# Reworking a nanobody against a HicB family antitoxin

The starting design was a 124-residue nanobody (VHH) that sat against its target mainly through its CDR3 loop, with a little help from CDR1. That target was a type II toxin-antitoxin system HicB family antitoxin from the Bacteroidota/Chlorobiota group, possibly a single domain of it.

Target sequence: MKKNLRYYLSLNYPIHVERMKDGMYCASISLVRGCKGYATDIAQAVEELQGVKESLFELMMEQGKTIPEPTVHLEIPVREFERLPSRKRLGRFVKTAV

Starting nanobody: QVQLQESGGGLVQAGGSLRLSCAASGRTSRIKTMGWFRQAPGKEREFVAAIVLDTGKTYDADSVKGRFAISRDNAKNTVYLQMNSLKPEDTAVYYCAAMRYVAGEFEAEFFAYWGQGTQVTVSS

Numbering runs sequentially along each chain, without an antibody numbering scheme. All structures and binding effects here were computed, and only experiments could confirm them.

The binder's Tyr101 lay against Val52, Ser55 and Leu56 on a target helix, while its Arg30 and Arg100 formed salt bridges to that helix's glutamates. Nearby, the binder's Phe110 rested on the target's Arg33 and Gly34. The binder's Glu105, Glu107 and Glu109 met a basic region of the target made up of Lys36, Arg33 and Lys65.

Each mutant was built on, and compared with, the best design so far, called the incumbent. Replacements always refer to the binder.

## 1. R100K+E109D+F111L

Following R100K+E109D+F111L, the complex showed severely impaired predicted binding, and the binder could not be placed reliably. Arg100 had bridged the target's Glu58 and Glu62. Glu109 had paired with the target's Arg33 and Lys65 and made a backbone hydrogen bond to its Gln63, while Phe111 only grazed its Leu59.

The charges were conserved, but lysine lacks arginine's broad guanidinium group and aspartate is shorter than glutamate. Geometry may therefore have mattered, although no single replacement could be blamed.

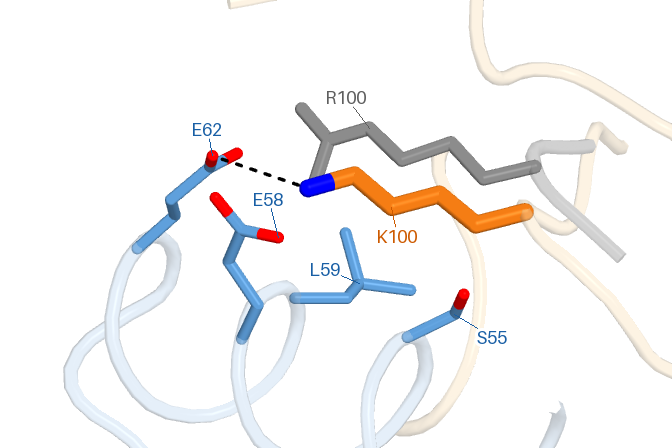
R100K beside the target's Ser55, Glu58, Leu59 and Glu62, with the old side chain in gray, the new one in orange and target residues in blue. Only one of the repeated predictions is pictured each time, with dashes for its possible hydrogen bonds; a bond that most other predictions lack is treated as absent in the text.

## 2. R100L

Predicted affinity following R100L, with the incumbent as reference, decreased sharply. No dependable bound structure emerged. This lone replacement put a short hydrocarbon where a long, positive side chain had reached the target's Glu58 and Glu62. Leucine cannot form salt bridges, which probably explained the loss.

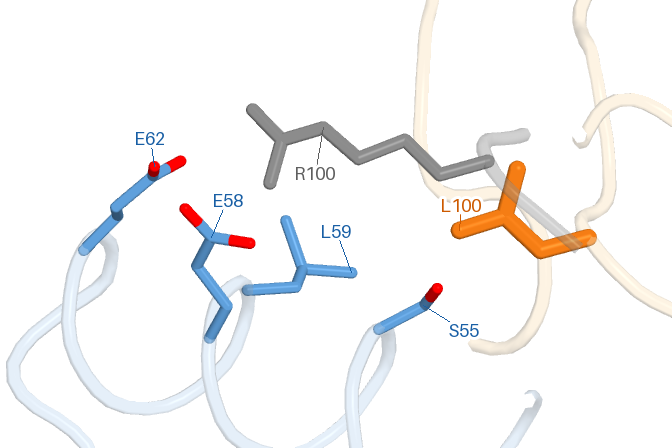
R100L near the target's Glu58, Leu59 and Glu62.

## 3. R100H+A103V

R100H+A103V, when compared with the incumbent, produced much looser modelled binding, with the binder's position left uncertain. Histidine is shorter than arginine and mostly uncharged at neutral pH, making it an unlikely partner for the target's Glu58 and Glu62. Ala103 had only brushed the target's Tyr38, and the effect of a branched valine there could not be separated out.

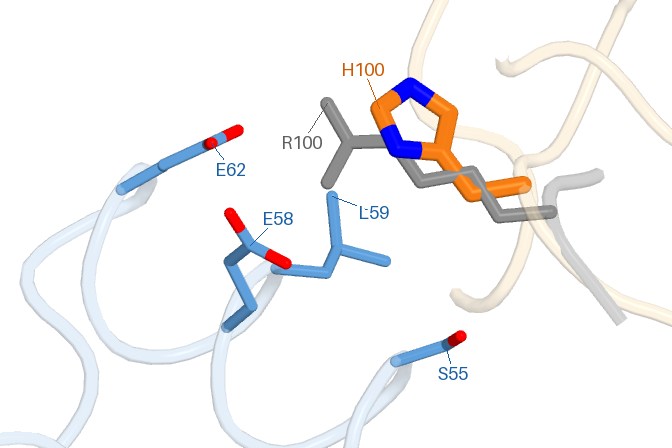
R100H with the target's Ser55, Glu58 and Glu62.

## 4. Y101P+G104D+F110Y

Following Y101P+G104D+F110Y, the complex was predicted to bind far more weakly and had no trustworthy arrangement. Proline removed the ring that had covered the target's Val52, Ser55 and Leu56, and it also restricts a loop's backbone. Tyrosine added a hydroxyl to the ring lying on the target's Arg33 and Gly34, and aspartate brought charge to a position at the edge of its Tyr38. Proline was a plausible culprit, but it was not tested alone.

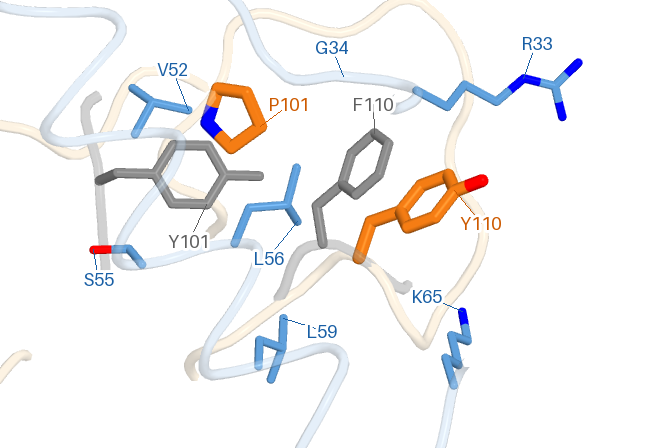
F110Y and Y101P among the target's Arg33, Gly34, Val52, Ser55 and Leu56.

## 5. R30K+R100W+Y101R

Computed affinity fell steeply from the incumbent's level following R30K+R100W+Y101R, and the docking became unreliable. Lysine kept the charge with which Arg30 had engaged the target's Glu58, but tryptophan removed the charge at position 100. Arginine at 101 replaced a ring that had lain against the target's nonpolar Val52 and Leu56. In effect, aromatic and positive side chains traded places, probably leaving both mismatched to the helix.

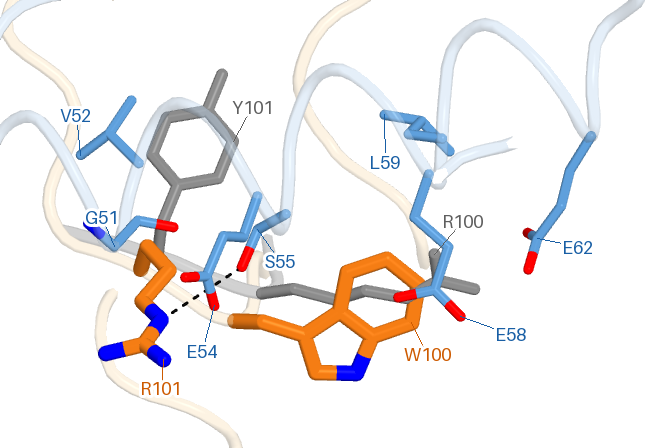
Y101R and R100W alongside the target's Val52, Ser55, Glu58 and Glu62.

## 6. G104R+F110W+F111Y

G104R+F110W+F111Y produced far looser predicted binding than the incumbent, without a credible bound structure. Phe110 had fitted against the target's Arg33 and Gly34, where tryptophan may have been too bulky. Gly104 and Phe111 had made only glancing contact with the target's Tyr38 and Leu59, respectively. Arginine at 104 might also have been repelled by the target's Lys36, but these explanations could not be told apart.

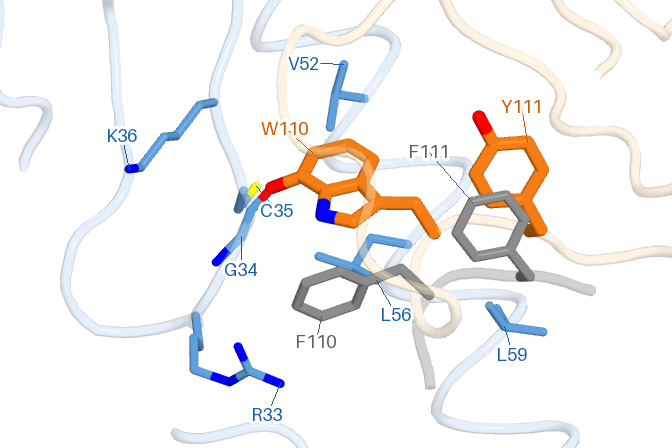
F110W and F111Y near the target's Arg33, Gly34, Leu56 and Leu59.

## 7. A103M+E105Y+A112M

Following A103M+E105Y+A112M, the modelled complex showed greatly impaired binding, and its geometry was uncertain. Glu105 had both leaned on the target's Lys36 and formed a salt bridge with it, a pairing that tyrosine cannot reproduce. Ala103 and Ala112 had sat just within reach of the target's Tyr38 and Leu59. Lost charge, crowding by the methionines, or both could have been responsible.

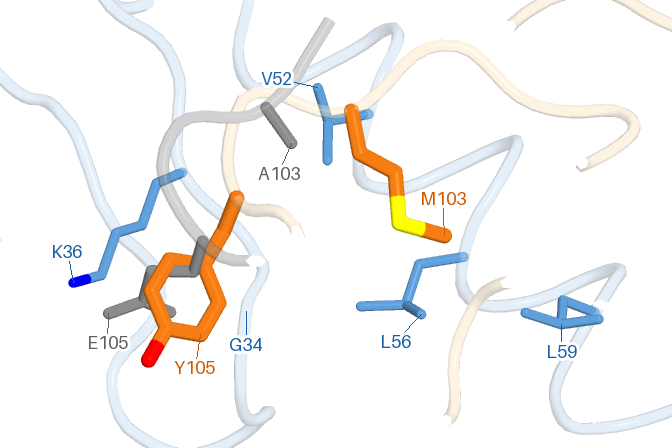
E105Y and A103M with the target's Gly34, Lys36, Val52 and Leu56.

## 8. R100Y

Expected affinity following R100Y dropped far below the incumbent's, and again the binder found no reliable placement. Tyrosine is large and can donate a hydrogen bond, but it offers no positive charge to the target's Glu58 and Glu62. Together with R100L, this suggested that neither bulk nor a polar tip could stand in for arginine.

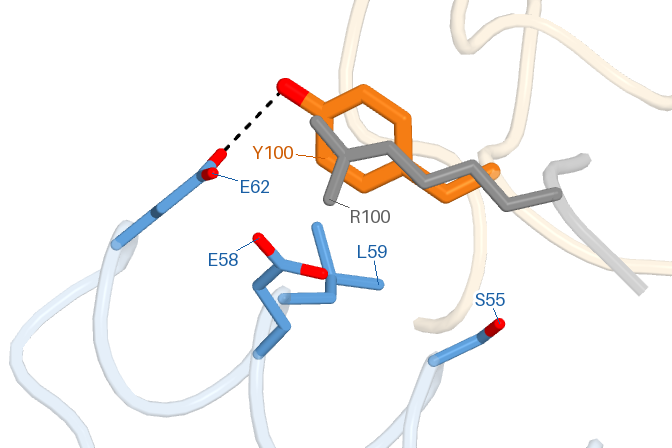
R100Y next to the target's Glu58, Leu59 and Glu62.

## 9. R30G+E107D+E109Y

R30G+E107D+E109Y, set against the incumbent, gave much looser computed binding and no convincing complex. Glycine removed the side chain that had paired with the target's Glu58, and tyrosine removed the charge that had engaged its Arg33 and Lys65. Aspartate at 107 shortened another partner of Arg33 while staying negative. Giving up charge pairs on both the acidic and basic parts of the site was the likeliest cause.

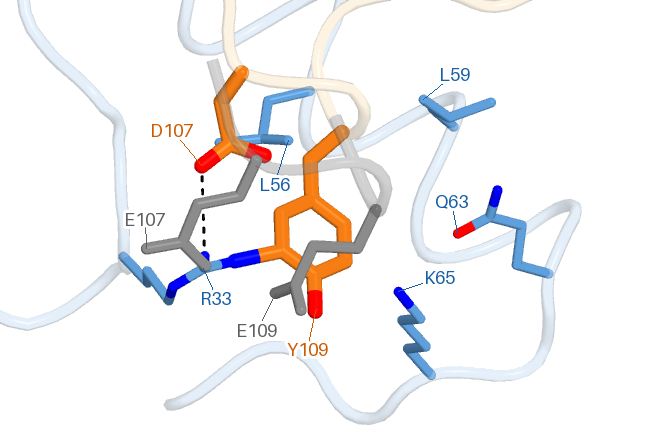
E109Y and E107D with the target's Arg33, Gln63 and Lys65.

## 10. G104D

Following G104D, the complex showed essentially unchanged predicted binding, so the incumbent stayed. Where glycine had scarcely met the target's Tyr38, aspartate lay against it and formed a hydrogen bond. The new contacts brought no clear benefit, perhaps because taking a carboxylate partly out of water has a cost. The result did suggest that aspartate alone had not caused the loss in mutant 4.

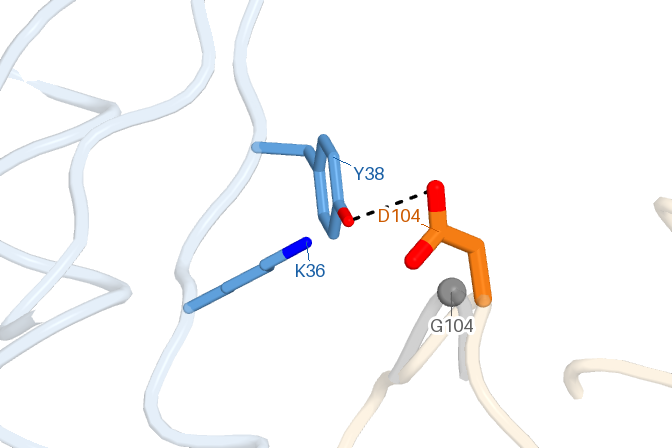
G104D beside the target's Lys36 and Tyr38.

## 11. A103Y

Predicted affinity following A103Y decreased relative to the incumbent. The tyrosine made real contact with the target's Tyr38, which alanine had only skimmed, and the binder's Phe110 gained contact with the target's Leu56. These additions did not explain the decline, and the replacement was dropped.

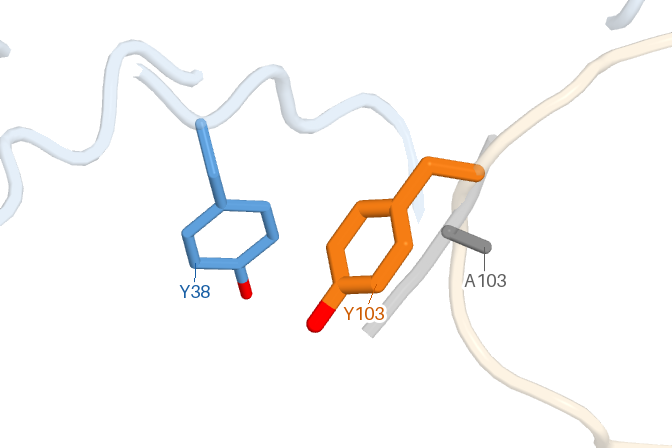
A103Y and the target's Tyr38.

## 12. Y101F

Y101F, when compared with the incumbent, produced tighter predicted binding, and this mutant became the new incumbent. Phenylalanine covered the same target residues as tyrosine had: Val52, Ser55 and Leu56. The only chemical difference was the missing hydroxyl, so this largely nonpolar patch seemed to prefer a plain ring. The gain came even though the binder's Glu107 lost its salt bridge to the target's Arg33.

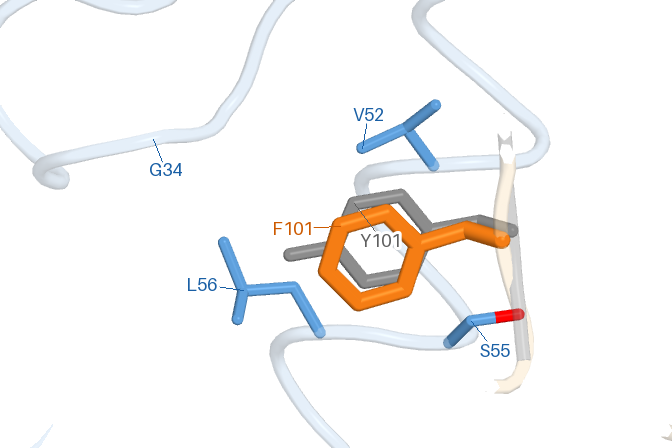
Y101F with the target's Gly34, Val52, Ser55 and Leu56.

## 13. D54S+E107D

Following D54S+E107D, the complex showed improved modelled binding, and both replacements were carried forward. Glu107 had been left in marginal contact with the target's Arg33, and aspartate restored the salt bridge. A shorter, less flexible side chain may have held the charge in a better place. Position 54, in CDR2, had no stable target contact before or after, though an indirect contribution remained possible.

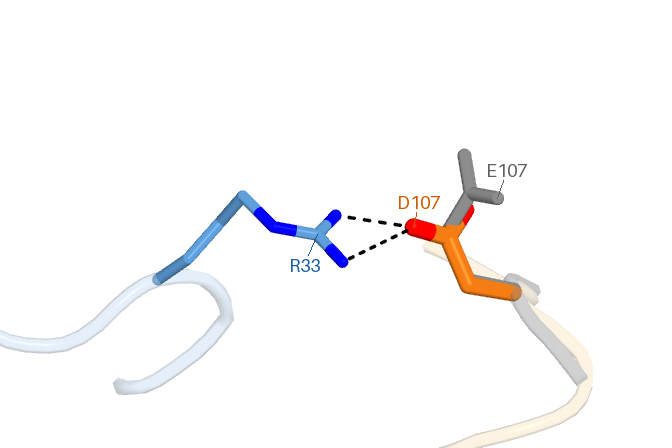
E107D and the target's Arg33.

## 14. T55G+A103S+G104D

Computed affinity increased over the incumbent's following T55G+A103S+G104D, and all three replacements were kept. As in mutant 10, Asp104 lay against the target's Tyr38 and hydrogen-bonded to it, but here it also formed a salt bridge with the target's Lys36. The binder's positions 55 and 103 made no lasting target contact in either form.

The salt bridge may have helped. However, G104D alone had been neutral in an earlier background, so the credit belonged to the combination.

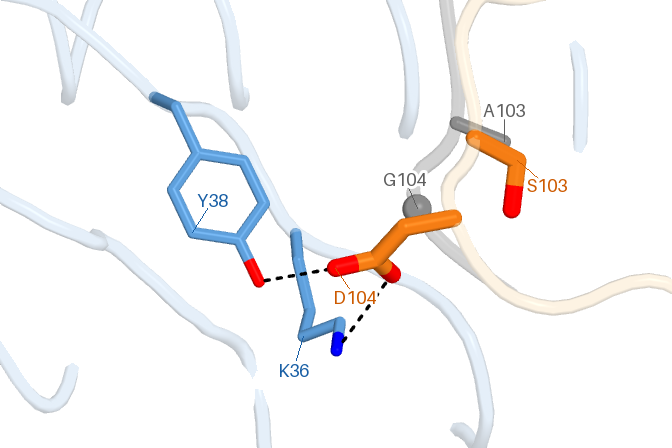
G104D and A103S near the target's Lys36 and Tyr38.

## 15. F101Y+D104T+E105N

F101Y+D104T+E105N produced far looser predicted binding than the incumbent, and the binder's placement became doubtful. Asp104 and Glu105 had both paired with the target's Lys36, and threonine and asparagine left neither position charged. Tyrosine returned the less favored hydroxyl to the patch around the target's Val52 and Leu56. Since the starting design had accommodated Tyr101, losing the acidic pair seemed the more likely source of so large a drop.

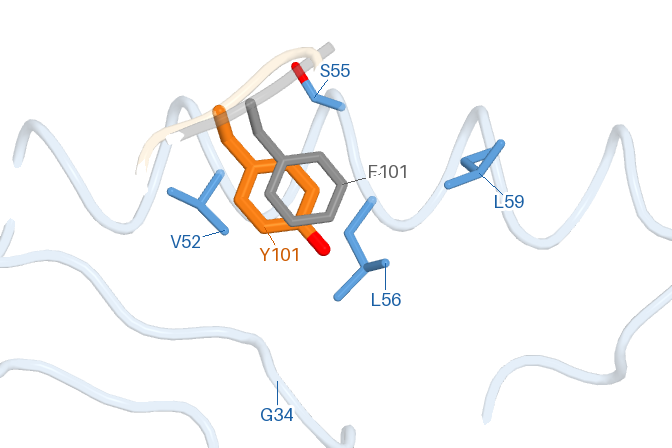
F101Y with the target's Val52, Ser55, Leu56 and Leu59.

## 16. T33I+D104M+A108E

Following T33I+D104M+A108E, the complex was predicted to bind better, making this mutant the incumbent. Methionine gave up aspartate's salt bridge to the target's Lys36 and its hydrogen bond to Tyr38, but stayed in contact with that tyrosine. Its flexible, nonpolar side chain may have suited the aromatic ring, while the binder's Glu105 remained to pair with Lys36.

The binder's positions 33 and 108 had no consistent target contact before or after. They could have acted through loop shape or overall charge, so the gain could not be assigned to methionine alone.

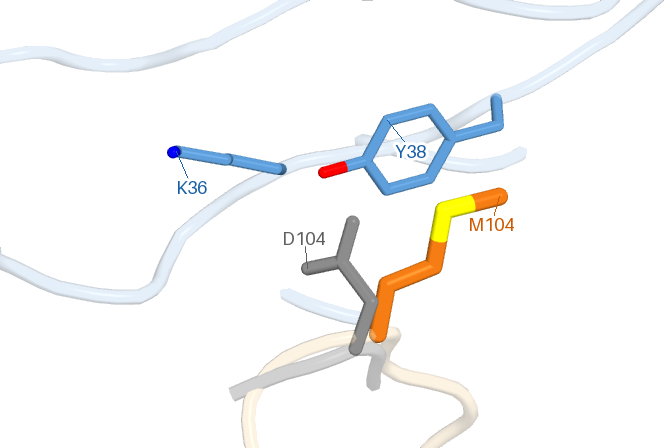
D104M beside the target's Lys36 and Tyr38.

## 17. F110T

Expected affinity following F110T, with the incumbent as reference, decreased drastically, and no reliable complex remained. Phe110 had spanned the target's Arg33, Gly34 and Leu56. Glycine's lack of a side chain lets a flat ring approach the backbone closely, and small, polar threonine probably could not fill that space. Phenylalanine was retained.

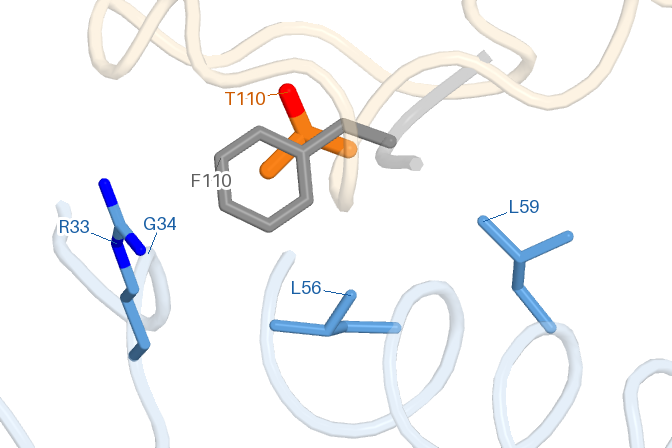
F110T among the target's Arg33, Gly34, Leu56 and Leu59.

## What this target wants from a binder

The best design was mutant 16, which carried T33I+D54S+T55G+Y101F+A103S+G104M+E107D+A108E relative to the start. It was predicted to bind far better than the starting design, with a confidently modelled interface.

Final nanobody: QVQLQESGGGLVQAGGSLRLSCAASGRTSRIKIMGWFRQAPGKEREFVAAIVLSGGKTYDADSVKGRFAISRDNAKNTVYLQMNSLKPEDTAVYYCAAMRFVSMEFDEEFFAYWGQGTQVTVSS

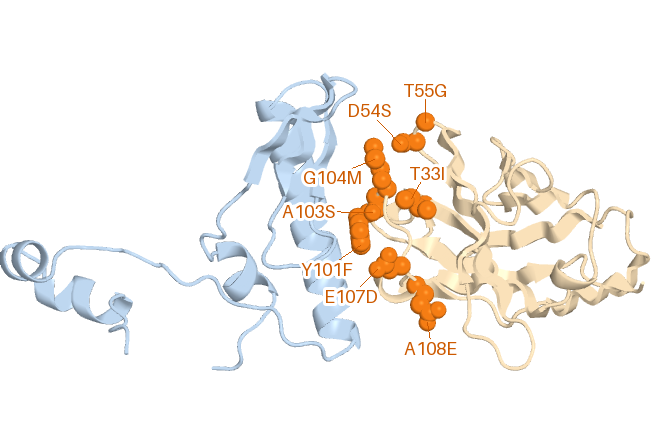
The whole final complex, with the target in pale blue, the binder in pale orange and side chains that differ from the start as orange spheres.

The predictions favored phenylalanine at binder positions 101 and 110, the first covering the target's Val52, Ser55 and Leu56, and the second its Arg33, Gly34 and Leu56. Position 104 was more permissive, with methionine against the target's Tyr38 in the best design.

Around these rings, they favored complementary charges. On the acidic helix, the binder's Arg30 paired with Glu58, while its Arg100 finished with a salt bridge to Glu62 and a backbone hydrogen bond to Ser55. On the basic side, the binder's Glu105 met Lys36, Asp107 met Arg33, and Glu109 met Arg33 and Lys65, with a backbone hydrogen bond to Gln63. The evidence was most direct for Arg100, since the other charged positions were only changed in combinations.

The predictions argued against replacing Arg100, shrinking Phe110 to threonine, placing tyrosine at 103 and, less directly, neutralizing the acids at 105 and 109. They favored preserving the rings and charge pairs, since extra contact alone did not reliably improve modelled binding.